The target is the tRNA(fMet)-specific endonuclease VapC from Pasteurellaceae.

Target sequence: MYMLDTNTVSYFFRGNANVVAKLKSINPERLCISSVTAAELVYGVAKRNNGQLSQFLDYFLSSVKVLDWNYRCAELYGKLRAEMEKMAK

Starting nanobody, numbered sequentially along the chain: QVQLQESGGGLVQAGGSLRLSCAASGSDVRYGRKGWYRQAPGKQREFVAISSRLTIKYAGSVKGRFTISRDNAKNTVYLQMNSLEPEDTAVYYCNVENLFGDYWGQGTQVTVSA

The predicted pose of the binder on its target:
């Protein structure tokens, strides 16, 4: 099982040829993202206010397994990570 | 090889109901935007309903009468069709669209008699 992170997905959205080729070569059943990564992607796309990017995000999220996490755990992790990224600018 | 199989079509009187099922088999069609399209004789294939991770959308002509749903454990998408009208007569196609391709079932006939 390969769990994709936000950075890898971002490279995919920007059309990085190596990332695109690698992701398309992997068995779809072995690709996943966490609900936290999904939340980060939704946030990043919503900030851009771009309809084509929003449609591509929906297409991507529909194409991969999203591992459900306990809501409380996902909320705590997401808030902590977002705070840490702001401080690490 | 067949990866999407529709079932549940048939003949029904106006005002009746049918539930279509689309069973997905194989890794290429397990995930994706899943939907239903239909094609009446002499007409172009038209959008009916789609279910994706972020949205559910219906054609205006079926909104309020048809409901798309999913059973992820069975890899199956359903179309519940209520208050059927003769104008709903068509071959109904299951579709899965994802990063790996655009996949179609072979269709199931729905016939609504007056």

All structures and binding outcomes here are computed predictions, not measurements.

The first mutant carries R53->S in the binder's CDR2, and its predicted binding is weaker than that of the starting design. A long, positively charged side chain becomes a short hydroxyl-bearing one. Neither design is placed reliably on the target, so contacts cannot explain the difference. The starting design remains the baseline.

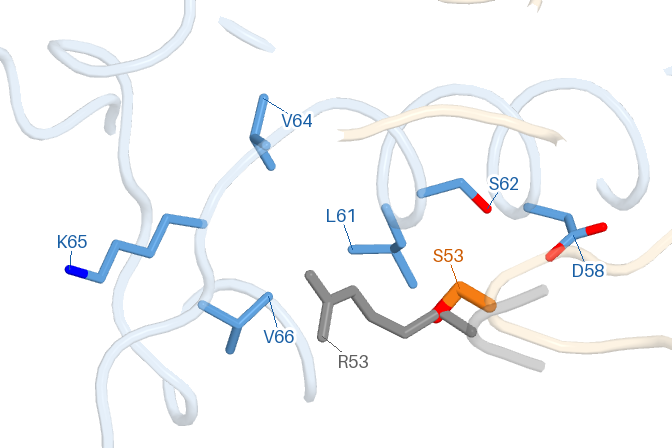
Binder R53->S near target D58, L61, S62 and V64, with the old side chain gray, the new one orange and target residues blue. Only one of the repeated predictions is pictured each time, with dashes for its possible hydrogen bonds; only those that persist from model to model count as bonds in the text.

Combining G32->K in CDR1 with N98->W and L99->N in CDR3 also ranks lower. The mutations add a charge to one loop and, in the other, move hydrophobic bulk back by one position. The binding mode is still uncertain, and their effects cannot be separated.

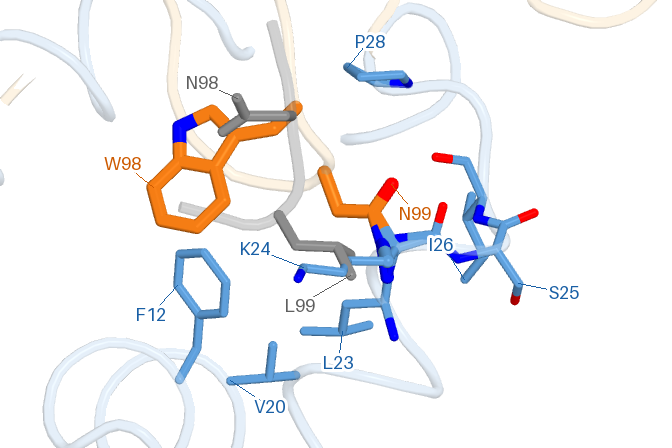
Binder L99->N and N98->W near target F12, L23, K24 and P28, with the old binder laid onto the new pose.

With G32->N, R53->M and N98->Y, predicted affinity falls. The binder loses a flexible glycine in CDR1 and a charge in CDR2, and gains an aromatic ring in CDR3. No dependable complex emerges to show which change matters.

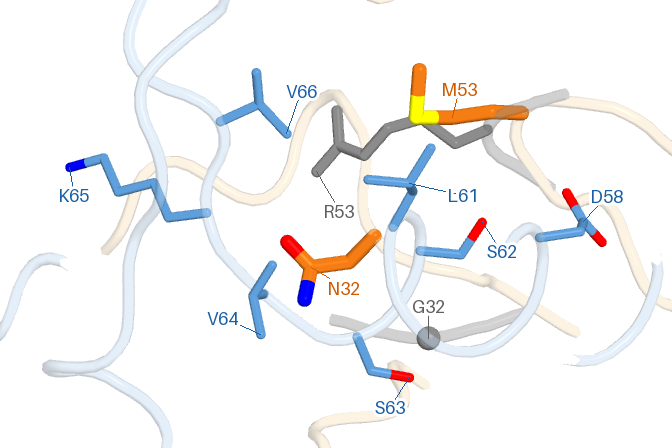
Binder R53->M and G32->N near target D58, L61, S62 and S63.

The mutant with S27->Y, L99->W and F100->N is less likely to bind, by the model. It adds a ring to CDR1, enlarges one CDR3 hydrophobe and makes its neighbour polar. Its placement is again too uncertain to interpret, and the baseline is unchanged.

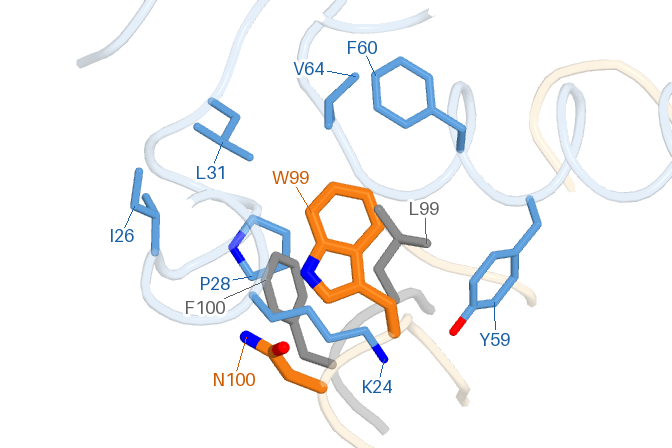
Binder L99->W and F100->N near target K24, P28, L31 and Y59.

Computed binding goes up with T55->S in CDR2 and L99->I in CDR3, and the binder now settles into a defined position. Binder I99 rests against target F12, Y59, F60 and S63, while its backbone hydrogen-bonds to Y59 and S63. Binder S55 only grazes target D58. The branched isoleucine plausibly fits this aromatic patch better than leucine, although neither mutation is tested alone. Both enter the baseline.

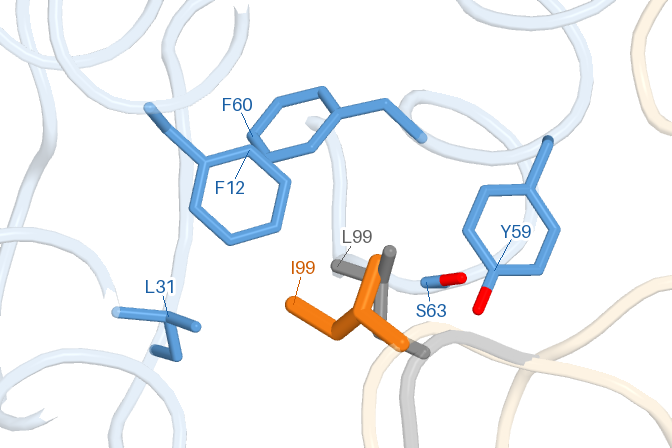
Binder L99->I near target F12, L31, Y59, F60 and S63.

Predicted affinity falls sharply with R30->N, Y31->D and E97->L. In the baseline, binder R30 forms a salt bridge with target E29, binder Y31 lies against target S63 and K65, and binder E97 meets target Y59. The mutant has no reliable placement. Losing the positive charge and the aromatic surface from CDR1 may be responsible, but the leucine could also contribute.

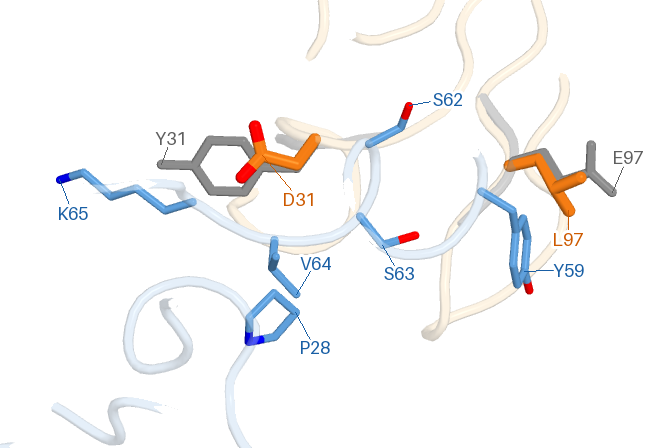
Binder Y31->D and E97->L near target Y59, S63 and K65, with the mutant laid onto the baseline pose.

A mutant combining G32->W, S52->Y and E97->L ranks far lower and loses the defined binding mode. Beforehand, binder G32 shares a backbone-to-backbone hydrogen bond with target S62, binder S52 hydrogen-bonds to target D58, and binder E97 contacts target Y59. Large rings probably cannot fit where these two small residues approach the target helix. E97->L is shared with the previous mutant, however, and may contribute to both losses.

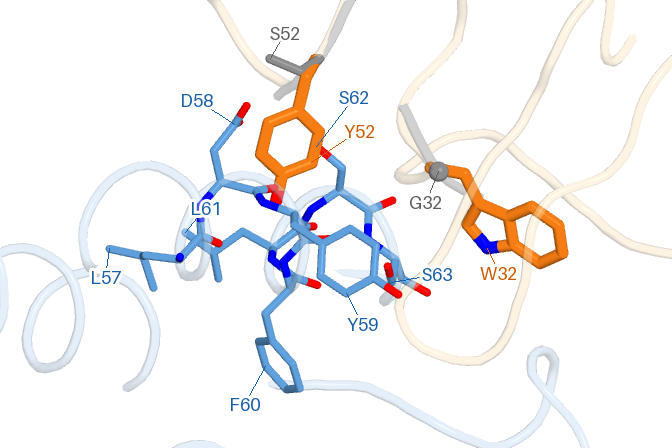
Binder S52->Y and G32->W near target D58, Y59 and S62, with the mutant laid onto the baseline pose.

G32->N, R33->K and I99->R together make predicted binding much weaker, leaving the complex poorly defined. In the baseline, binder G32 bonds to the backbone of target S62, binder R33 leans on target Y59, and binder I99 occupies the aromatic patch. Lysine keeps the charge at position 33, whereas arginine at 99 brings a charge to a largely nonpolar surface. That mismatch is a likely cost, as is adding a side chain at 32.

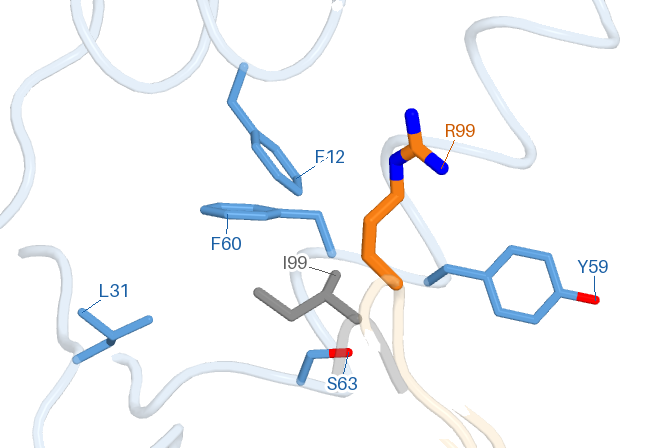
Binder I99->R near target F12, L31, Y59, F60 and S63.

The single mutation K57->N leaves computed binding about the same. Neither the lysine nor the asparagine keeps a consistent contact with the target, which suggests that this CDR2 position contributes little to the interface. The baseline retains K57.

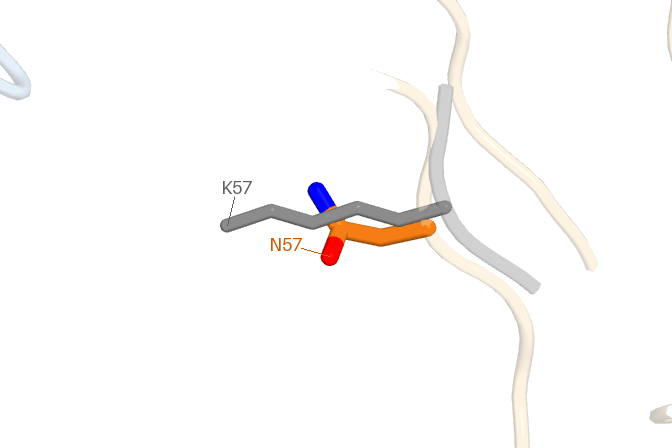
Binder K57->N, with no target residue close enough to be drawn.

With R30->K and N98->D, computed binding goes down steeply and the binder's position becomes uncertain. Lysine could in principle preserve the salt bridge from binder R30 to target E29, though with shorter reach. Binder N98 sits against target S63 and hydrogen-bonds through its backbone to target Y59. Aspartate is similar in shape but charged, and may be costly to strip of water there. The pair does not separate these effects.

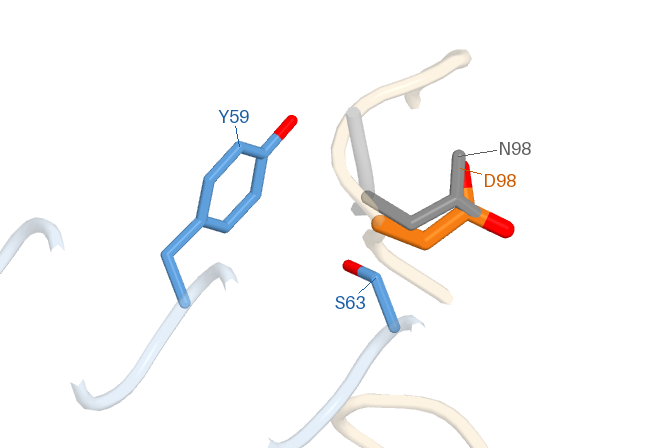
Binder N98->D near target Y59 and S63.

N98->H alone ranks far lower than the baseline. The asparagine's contacts with target Y59 and S63 give way to a complex that cannot be modelled with confidence. This isolates binder position 98 as sensitive. Although its hydrogen bond uses the backbone, the small neutral amide may be needed to fit beside the helix or to hold the loop's shape.

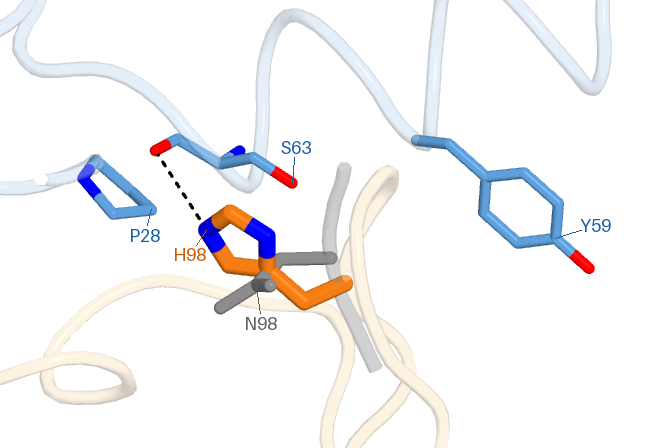
Binder N98->H near target P28, Y59 and S63.

Predicted affinity is essentially unchanged by D28->F and R33->H in CDR1. Binder F28 lies against target P28, which the aspartate only brushes. Binder H33 keeps the arginine's contact with target Y59 and adds a hydrogen bond to target D58. The added contacts bring no net gain, for reasons they do not reveal, and neither mutation is carried forward.

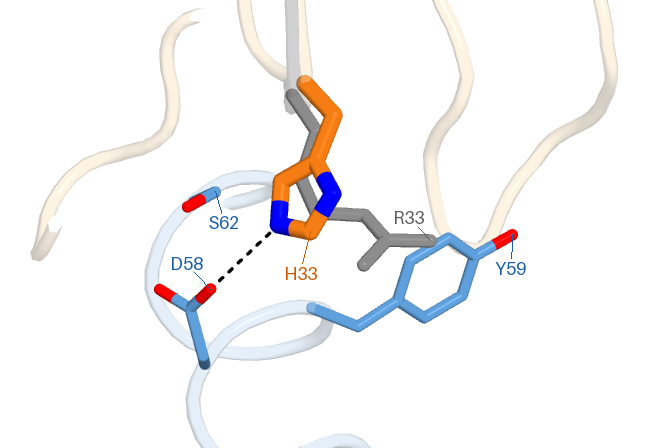
Binder R33->H near target D58, Y59 and S62.

Pairing R53->S with F100->K weakens predicted binding and leaves no trustworthy placement. In the baseline, binder R53 hydrogen-bonds to the backbone of target L61 and V64, lies along target L61, S62 and V66, and bonds to S62 through its own backbone. Binder F100 nestles among target K24, P28 and L31. Serine is probably too short to replace the arginine, while lysine removes a ring and brings a like charge near target K24. Either could explain the loss.

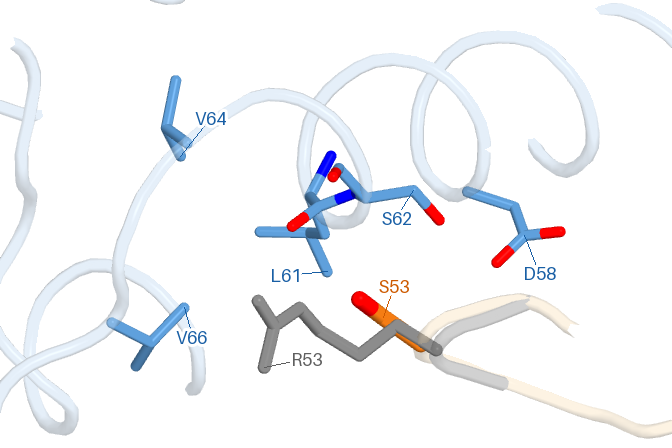
Binder R53->S near target D58, L61, S62, V64 and V66.

S52->G alone makes predicted binding much stronger. The serine's hydrogen bond to target D58 disappears, and the glycine has only glancing contact with target D58 and S62. The gains appear nearby: binder R33 now hydrogen-bonds to target Q55 and rests on target D58, and binder L54 reaches target L57. Removing the side chain may let the loops settle closer to the helix, outweighing the lost bond. This mutant becomes the baseline.

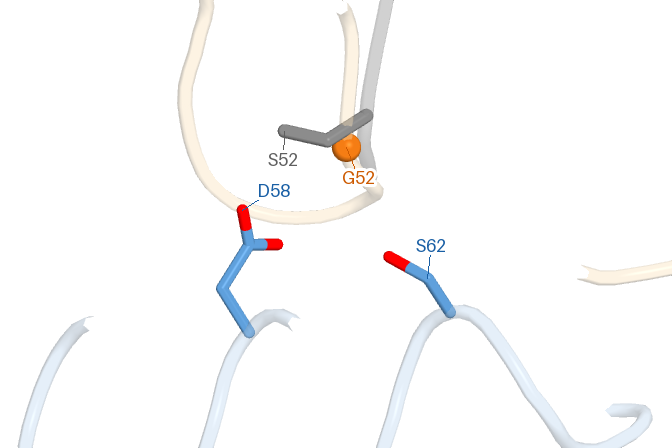
Binder S52->G near target D58 and S62.

By the model, the mutant with S27->K and N98->E is far less likely to bind, and its orientation is unresolved. In the baseline, binder S27 touches target E29, and binder N98 engages target Y59 and S63. Lysine would seem compatible with the acidic E29, so suspicion falls on the glutamate at 98. It is not isolated here, but the result agrees with the losses seen with aspartate and histidine.

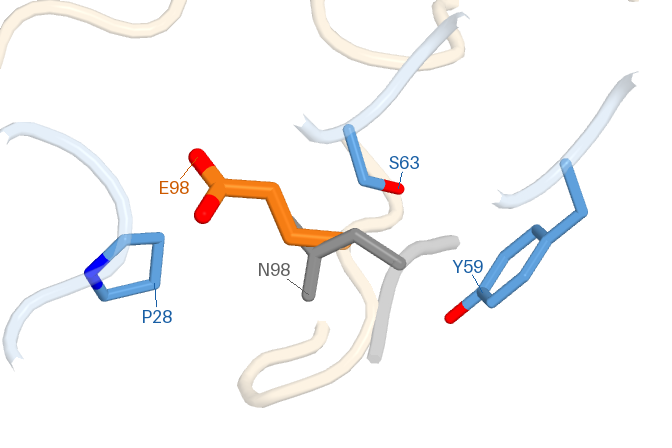
Binder N98->E near target P28, Y59 and S63.

Predicted affinity rises with D28->A, E97->D and F100->W. Binder W100 keeps the phenylalanine's contacts with target K24, P28 and L31, extends to target S63, and hydrogen-bonds to the backbone of target K24 and I26. Binder A28 still only skims target P28, and binder D97 still meets target Y59. Elsewhere, binder R30 gains close contact with target E29, while binder R33 loses its bond to target Q55. Tryptophan's larger ring and NH donor offer a plausible explanation, though its share is not isolated. All three mutations enter the baseline.

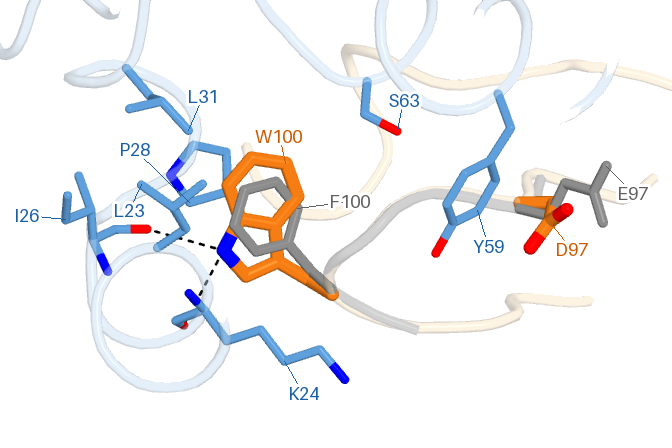
Binder F100->W and E97->D near target K24, I26, P28, L31 and Y59.

L54->F with W100->E sends computed binding far down, and the defined complex is lost. Binder L54 normally fits against target L57, D58 and L61, with a backbone hydrogen bond to D58, and a rigid phenyl ring may crowd that spot. Glutamate at 100 lacks both the broad surface that covers target K24, P28 and L31 and a side-chain donor for the nearby backbone. Either change could be costly, and neither is kept.

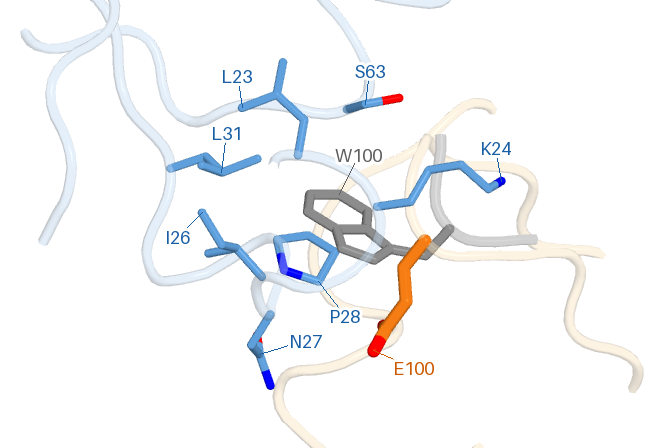
Binder W100->E near target K24, I26, P28, L31 and S63.

The best design overall carries D28->A, S52->G, T55->S, E97->D, L99->I and F100->W. It ranks far higher than the starting design, and its interface is predicted with moderate confidence.

Final sequence: QVQLQESGGGLVQAGGSLRLSCAASGSAVRYGRKGWYRQAPGKQREFVAISGRLSIKYAGSVKGRFTISRDNAKNTVYLQMNSLEPEDTAVYYCNVDNIWGDYWGQGTQVTVSA

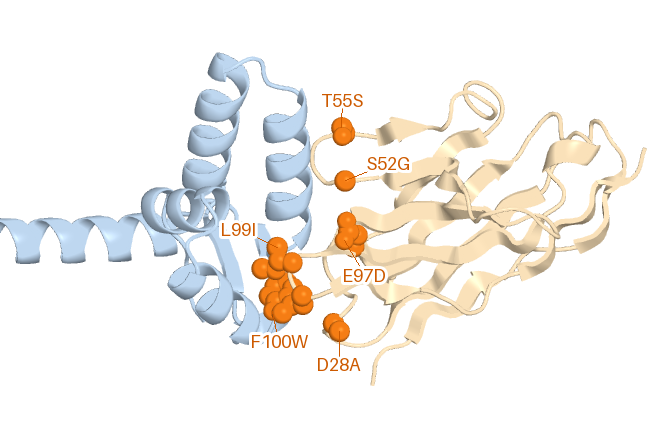
The whole final complex, with the target pale blue, the binder pale orange and side chains that differ from the start as orange spheres.

The predictions favor a binder that follows the target's helical stretch from L57 to S63 and covers the adjoining nonpolar surface with CDR3. In that loop, they favor a small neutral asparagine at 98, a branched isoleucine at 99 against target F12 and Y59, and a tryptophan at 100 that combines hydrophobic contact with hydrogen bonding to the target backbone. Either acidic residue is accommodated at binder position 97.

In CDR2, the clearest preference is glycine at 52. Beside it, the long binder R53 reaches the backbone of target L61 and V64, the aliphatic binder L54 meets target L57 and L61, and binder S55 hydrogen-bonds to target D58. CDR1 supplies an arginine at 30 for target E29, an aromatic ring at 31 for target S63 and K65, and a glycine at 32 for close approach to target S62.

The predictions argue against replacing binder N98 and, on the less direct evidence of combined mutations, against bulk at binder positions 32, 52 and 54 or charge at 99 and 100. Added contacts do not always raise predicted affinity, and near this helix, making room can be worth more than keeping a hydrogen bond.